The surface that the binder covers on its target is mostly helical, and it mixes greasy and aromatic side chains with positively charged ones. The target is an ACB domain-containing protein from Chrysomelidae, the leaf beetles; ACB domains are best known for binding acyl-CoA molecules. The binder is a nanobody, a single antibody domain that reaches its target mainly through three loops, CDR1, CDR2 and CDR3. Every structure and every binding outcome described here is inferred by computation, not observed in an experiment.

Target sequence: MLFMGVYYQSEQEKKFKTACETARKLSKRTPNNEVIELYSLYKQATVGNINVAKPADEFARKKWEAWHSKRGVTVNKAKEQYVAKVKYLSGVYT
Starting binder sequence: QVQLQESGGGLVQAGGSLRLSCAASGSTAWNLLMGWYRQAPGKQREFVAISFFSLPAYAGSVKGRFTISRDNAKNTVYLQMNSLEPEDTAVYYCNVDVGMPEYWGQGTQVTVSA

The two are predicted to dock like this:
Amino acid sequence: MLFMGVYYQSEQEKKFKTACETARKLSKRTPNNEVIELYSLYKQATVGNINVAKPADEFARKKWEAWHSKRGVTVNKAKEQYVAKVKYLSGVYT
Amino acid sequence: QVQLQESGGGLVQAGGSLRLSCAASGSTAWNLLMGWYRQAPGKQREFVAISFFSLPAYAGSVKGRFTISRDNAKNTVYLQMNSLEPEDTAVYYCNVDVGMPEYWGQGTQVTVSA
């Protein structure tokens, strides 16, 4: 491994971090289901495949199921989907 | 390791208001999704509200009456509870959801009298 490769951030990583900052400013009128979807993409992008047991609580289960549905999506692809989702939400819910 | 400190519970008459606070200390990397759950006697713990970044999501039974907010600089989440009803009586738990295990506060009692 070359030390220069370790210190460069991918262009995708820069876009993902920018989208996280944009997410802090998304409209509070964003519906529950969109908040859960954005959460699931964030978890797949930052953790990868879901690694916790299915919870009993209804809302926690909805979050779990949304993240579980992202199993197999690569971290890089999840970051792309997250970026696109934030852009979409910022345009629709002003 | 995240530590959660809840406050703001109490006794209030129906129609009244309370404001709950929960301060999180420790690793801030785990504070992206904070929220509130509640458990009434003899019932399962149920979702009340979460804040993912600054995006709220609410249980249908509290939407329009409760407002979640957060102060990211203080790692603190608030629950403003208006138009309280006796069925809102429960122990309210602060939660930081970082997967399993989740971090929970010790709970604060809210009692709404008729």
């Amino acid at each position: 491994m070359l030390f220069m490769g370790v210190y460069y951030q991918s262009e995708q990583e820069k876009k993902f971090k920018t989208a996280c900052e944009t997410a802090r400013k998304l409209s509070k009128r964003t519906p529950n289901n969109e908040v859960i979807e954005l959460y699931s993409l964030y978890k797949q992008a930052t953790v990868g495949n879901i690694n916790v047991a299915k919870p009993a609580d209804e809302f926690a289960r909805k979050k779990w199921e949304a993240w579980h549905s992202k199993r197999g999506v690569t971290v890089n692809k999840a970051k792309e989907q997250y970026v696109a989702k934030v852009k979409y939400l910022s345009g629709v819910y002003t | 390791q995240v530590q959660l400190q809840e406050s703001g519970g109490g006794l209030v008459q129906a129609g009244g208001s309370l404001r709950l606070s929960c301060a999180a200390s420790g690793s801030t990397a785990w504070n992206l999704l904070m929220g509130w759950y509640r458990q009434a006697p003899g019932k399962q713990r149920e979702f009340v509200a979460i804040s993912f970044f600054s995006l709220p999501a609410y249980a249908g039974s509290v939407k329009g009456r409760f407002t979640i907010s957060r102060d990211n600089a203080k790692n603190t989440v608030y629950l403003q509870m208006n138009s309280l009803e006796p069925e809102d009586t429960a122990v309210y738990y602060c939660n930081v959801d970082v997967g399993m295990p989740e971090y929970w506060g010790q709970g604060t009692q809210v009692t709404v009298s008729a």

Residues are numbered sequentially along each chain, not by an antibody scheme. On the target, Leu38, Tyr39 and Tyr42 offer a greasy, aromatic patch, Phe59 offers another, and Arg24, Lys28, Lys43 and Lys63 supply positive charge. In the starting binder, CDR2 does much of the work: Phe52 sits against Leu38, Tyr39 and Tyr42, while Phe53 covers Cys20, Ala23, Arg24 and Tyr42. In CDR3, Asp97 forms a salt bridge with target Lys63. This design is the first baseline, and each trial is compared with the best design so far.

With L33I/P56L in trial 1, the binder is predicted to bind the target about as tightly as before, so the baseline stays. In CDR1, Ile33 keeps Leu33's contact with target Tyr39 and adds Tyr42. In CDR2, Leu56 rests on Lys28 just as Pro56 does. Both substitutions swap one greasy side chain for another, which probably explains the small effect.

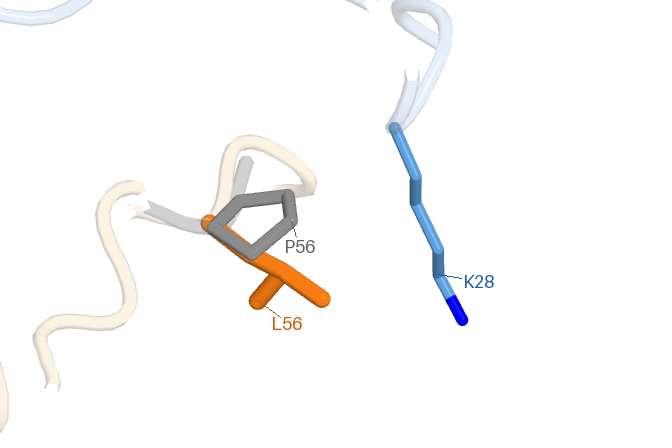
P56L beside target Lys28, with the old side chain in gray, the new one in orange and the target's residues in blue. Here and below, any dashes link polar atoms that lie close in one sampled model; some don't hold up in repeat predictions, and the text doesn't count them.

Trial 2 combines L33V/F53Y/L55P, and the binder is predicted to be far looser than the baseline, which stays. Before the change, Leu33 touches Tyr39, Phe53 covers its four target residues, and Leu55 packs against Leu26 and Val35. The variant has no reliably placed interface, so there are no new contacts to read. Proline restricts the backbone, which may disturb CDR2, but the three changes cannot be separated.

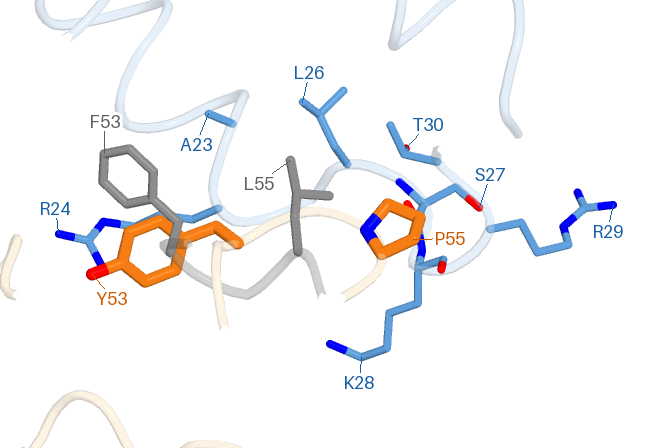
F53Y and L55P laid onto the earlier design's pose, near target Ala23, Arg24, Leu26 and Lys28.

Introduce F53D/M100W in trial 3 and what you get is a large predicted decline in binding; the baseline stays. Phe53 covers Cys20, Ala23, Arg24 and Tyr42, and Met100 in CDR3 touches Val52. The model cannot settle on a pose for the variant. Aspartate is small and charged, so it likely cannot replace phenylalanine's greasy contacts, though M100W may share the blame.

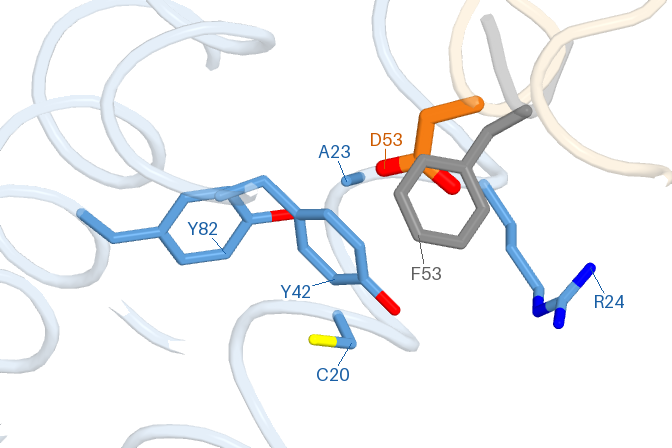
F53D laid onto the earlier design's pose, near target Cys20, Ala23, Arg24 and Tyr42.

Relative to the baseline, L32I/V98A in trial 4 is predicted to leave complex formation with the target essentially unaffected, and the baseline stays. In CDR1, Ile32 holds the same contact with target Tyr42 as Leu32. In CDR3, Val98 only grazes Lys43, and Ala98 loses even that. Little is at stake at either position, which fits the result.

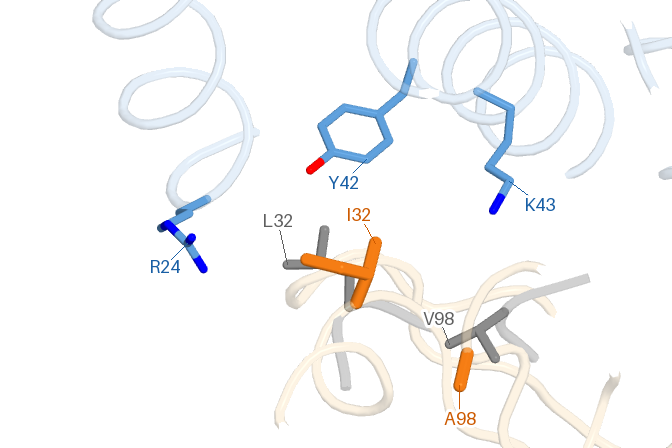
L32I and V98A near target Arg24, Tyr42 and Lys43.

With I50L/Y58W in trial 5, the binder is predicted to bind the target less tightly, so the baseline stays. Both residues are in CDR2. Leu50 keeps the contact with Phe59 and adds Lys63, but residue 58 loses its backbone hydrogen bond to Asn32. Tyr37 also leaves Asp57, and Ala57 leaves Asn32. Those losses may outweigh the gains, which include a new contact between Phe52 and Val35.

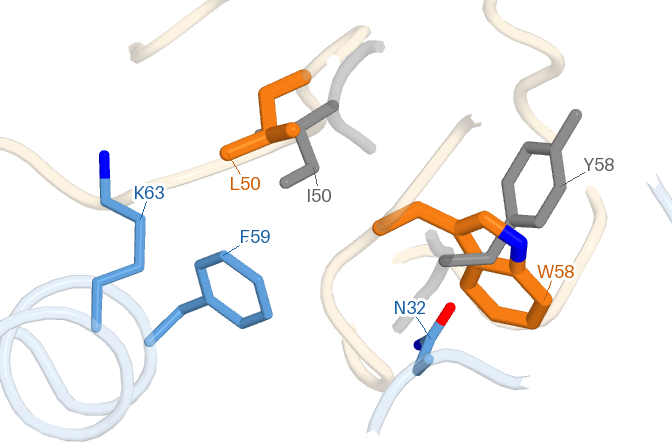
I50L and Y58W near target Asn32, Phe59 and Lys63.

Trial 6 tests L32N/D97G, and the binder is predicted to be far looser than the baseline, which is kept. Leu32 packs on Tyr42, and Asp97 pairs its negative charge with Lys63's positive one. Glycine has no side chain and so cannot make that salt bridge, a likely contributor to the drop. No dependable pose emerges, and the role of L32N remains unresolved.

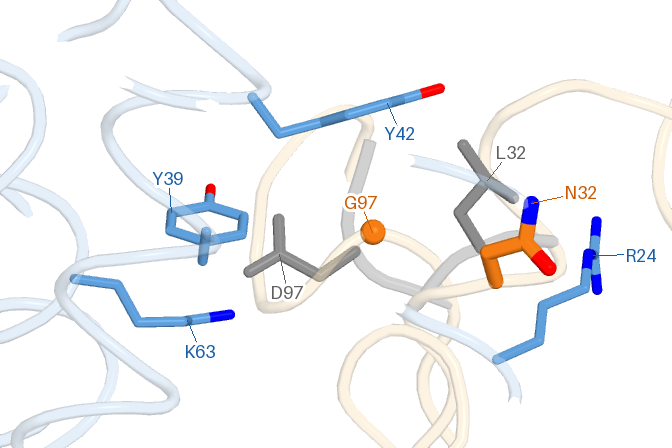
L32N and D97G laid onto the earlier design's pose, near target Tyr39, Tyr42 and Lys63.

Introduce S54H/V98D/M100F in trial 7 and what you get is a predicted decline in binding; the baseline stays. His54 in CDR2 touches Arg24 and Lys28 as lightly as Ser54 does. In CDR3, Asp98 finds no lasting partner, and Phe100 moves from Val52 to Asn51. Phe53 also loses Tyr42. Swapping a greasy neighbor for a polar one may hurt, but the trial does not isolate a cause.

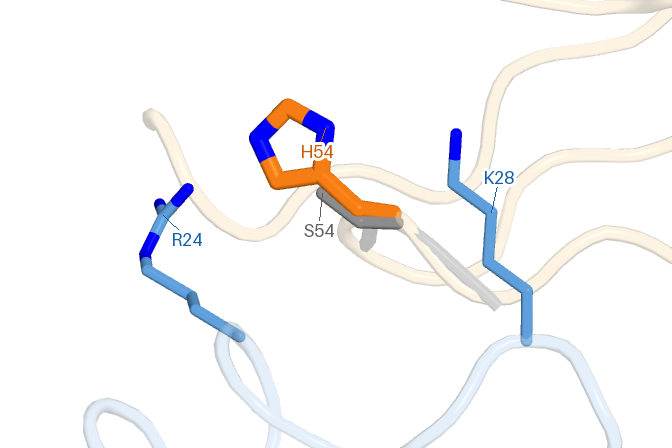
S54H near target Arg24 and Lys28.

Relative to the baseline, L32Q/F53L in trial 8 is predicted to leave complex formation about unchanged, and the baseline stays. Gln32 still packs on Tyr42. Leu53 keeps Ala23 and Arg24 but gives up Cys20 and Tyr42. Elsewhere, Ala57 gains Phe59 while Tyr37 loses Asp57. Leucine is smaller than phenylalanine but still greasy, which may be why so little changes.

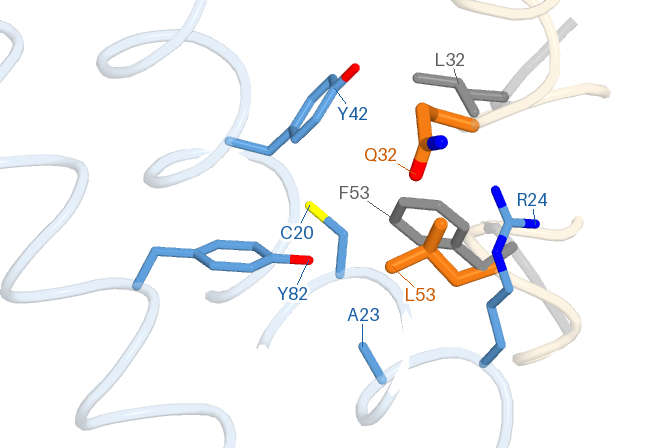
L32Q and F53L near target Ala23, Arg24 and Tyr42.

With F53G/Y58W in trial 9, the binder is predicted to bind the target much less tightly, and the baseline stays. Phe53's broad contacts and the backbone hydrogen bond from Tyr58 to Asn32 are the features at risk, and the variant's pose is too uncertain to show what replaces them. Glycine brings no side chain to cover Ala23 and Arg24, a probable part of the loss, with Y58W perhaps adding to it.

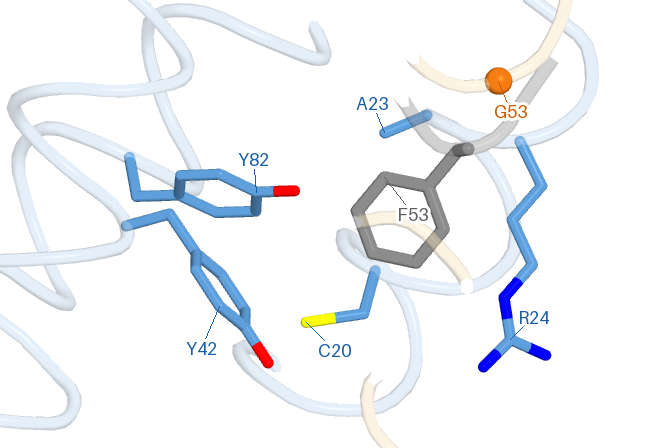
F53G near target Cys20, Ala23, Arg24 and Tyr42.

Trial 10 pairs L33F/F53L, and the binder is predicted to be looser than the baseline, which is retained. Phe33 keeps Tyr39 and gains Lys63, while Leu53 holds only Ala23 and Arg24. Phe52 picks up Val35, but Ala57 loses Asn32, as does the backbone of Tyr58. The larger ring at position 33 may force these shifts nearby.

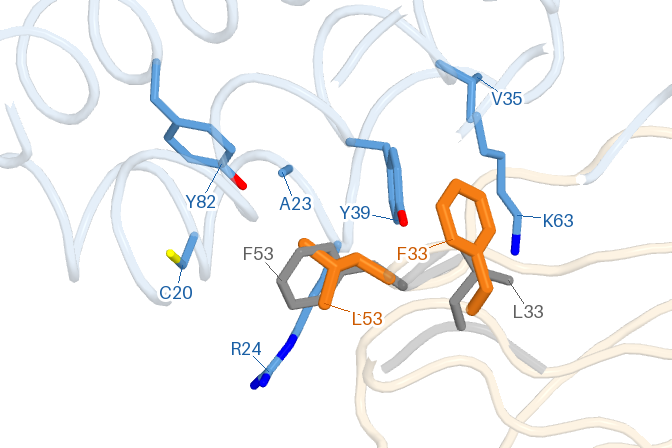
L33F and F53L near target Ala23, Arg24, Tyr39 and Lys63.

Introduce F52S/L55H in trial 11 and what you get is a large predicted decline in binding, so the baseline stays. Phe52 covers Leu38, Tyr39 and Tyr42, and Leu55 covers Leu26 and Val35. Serine and histidine are both more polar than the residues they replace, so they likely suit these greasy neighbors poorly. The variant's own contacts cannot be read with confidence.

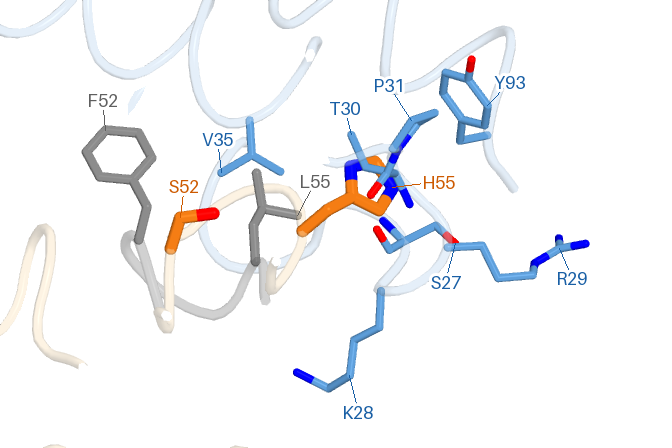
F52S and L55H laid onto the earlier design's pose, near target Lys28 and Val35.

Relative to the baseline, F53L/P56D in trial 12 is predicted to disfavor complex formation with the target, and the baseline stays. Asp56 forms a salt bridge with Lys28, where Pro56 only packs. Leu53, however, keeps Ala23 alone. The added charge pair evidently does not make up the difference in the model, and the contacts do not fully say why.

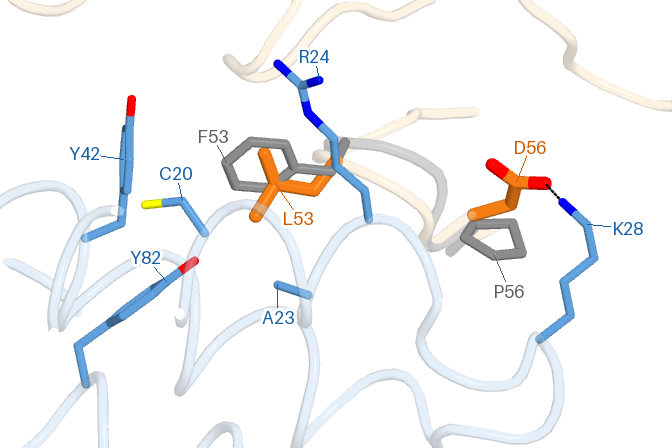
F53L and P56D near target Ala23, Arg24 and Lys28.

With W30S/V98A in trial 13, the binder is predicted to bind the target more tightly, and this variant becomes the new baseline. Neither Trp30 nor Ser30, both in CDR1, has a steady target contact, and Ala98 gives up Val98's faint touch on Lys43. The contacts therefore do not explain the gain, nor does the trial say which substitution matters.

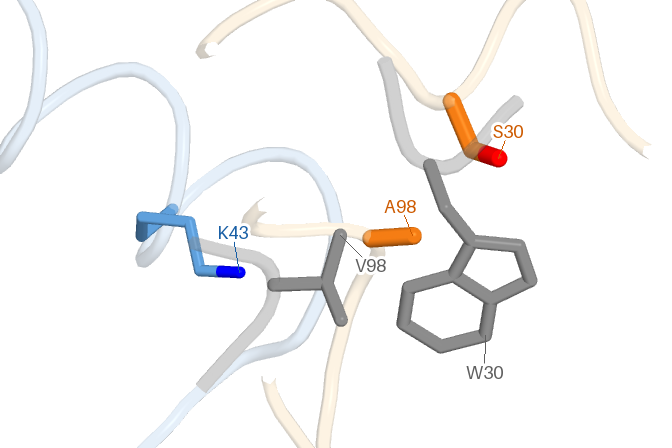
W30S and V98A near target Lys43.

Trial 14 brings in F53L/P56T/A57I, and the binder is predicted to be tighter than the baseline, whose place it takes. In that baseline, Phe53 packs on Ala23 and Arg24; Leu53 keeps both and adds Val35 and Leu38. Thr56 releases Lys28, and Ile57 keeps Phe59 but drops Asn32. The whole pose shifts: Asn31 gains Cys20 and Tyr42, and Leu33 gains Lys63, while Leu32 loses Tyr42 and Phe52 loses Leu38 and Tyr42. Leucine's wider greasy contact may help, but the three changes arrive together.

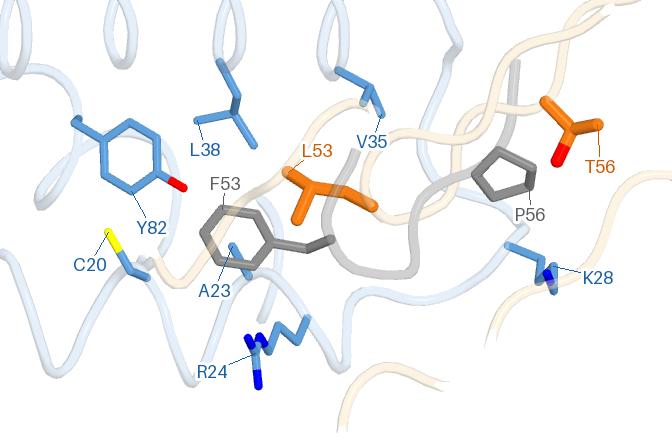
F53L and P56T near target Ala23, Arg24, Lys28, Val35 and Leu38.

Introduce M100A/P101K in trial 15 and what you get is a predicted improvement in binding, which sets a new baseline. Met100 packs on Val47 in the shifted pose, whereas Ala100 only brushes Thr46 and Val47. Neither Pro101 nor Lys101 holds a steady contact. The visible contacts shrink, so they leave the gain unexplained.

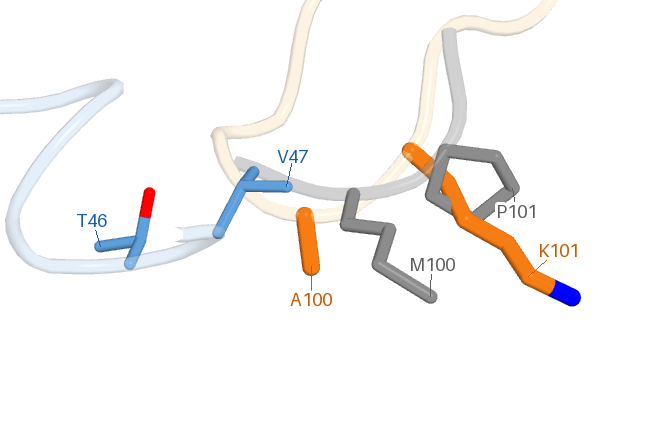
M100A and P101K near target Thr46 and Val47.

Relative to the baseline, D97E/G99L in trial 16 is predicted to strongly disfavor complex formation with the target, and the baseline stays. Glu97 keeps the negative charge, the salt bridges to Lys43 and Lys63 and the hydrogen bond to Tyr39, and residue 99 keeps its backbone hydrogen bond to Lys43. Around them, Leu33 and Glu102 both lose Lys63, and Asn72's backbone loses Arg24. Both new side chains are larger, which may disturb this closely fitted region.

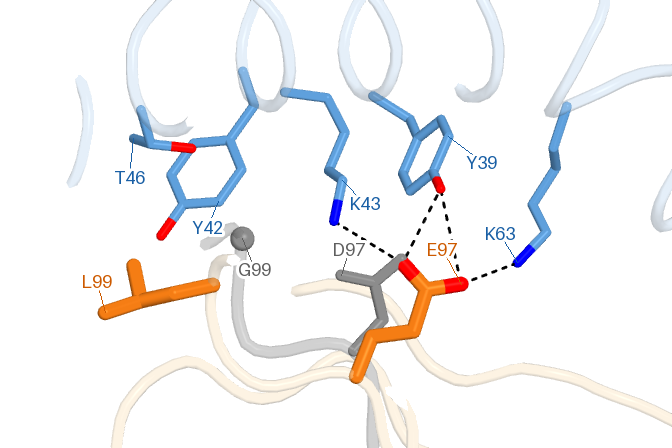
D97E and G99L near target Tyr39, Lys43 and Lys63.

The overall best is the design from trial 15, predicted to bind far better than the start. It carries W30S/F53L/P56T/A57I/V98A/M100A/P101K.

Final binder sequence: QVQLQESGGGLVQAGGSLRLSCAASGSTASNLLMGWYRQAPGKQREFVAISFLSLTIYAGSVKGRFTISRDNAKNTVYLQMNSLEPEDTAVYYCNVDAGAKEYWGQGTQVTVSA

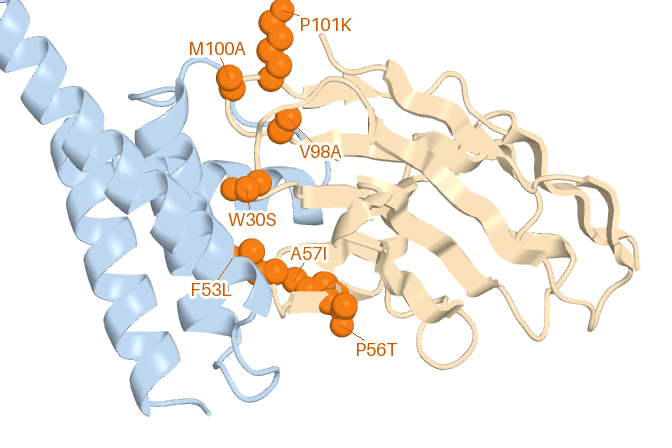
The whole final complex, with the target in pale blue, the binder in pale orange and the side chains that differ from the start as orange spheres.

Taken together, the predictions favor a binder with a greasy CDR2 and a negative charge in CDR3. Position 52 favors an aromatic side chain against Val35 and Tyr39. Position 53 needs a greasy one over Ala23, Arg24, Val35 and Leu38: leucine serves in the best design, while aspartate and glycine appear only in large losses. Leucine at 55 is worth keeping, since proline and histidine both appear in large losses, though never alone. Position 33 accepts isoleucine, while phenylalanine there is doubtful. Phe47, Ile50 and Ile57 give target Phe59 greasy company.

Aspartate at 97 faces Lys43 and Lys63, and it is best left alone: glycine and even glutamate coincide with large losses, each beside a second change. Charge alone is not enough, as the salt bridge from Asp56 to Lys28 also shows. Position 32 tolerates isoleucine or glutamine, and alanine is acceptable at 98 and 100, whereas bulky aromatics at 100 appear only in losing combinations. Tryptophan at 58 does too, so tyrosine is the safer choice there. Because every trial changes at least two residues, these lessons are leads to test one at a time.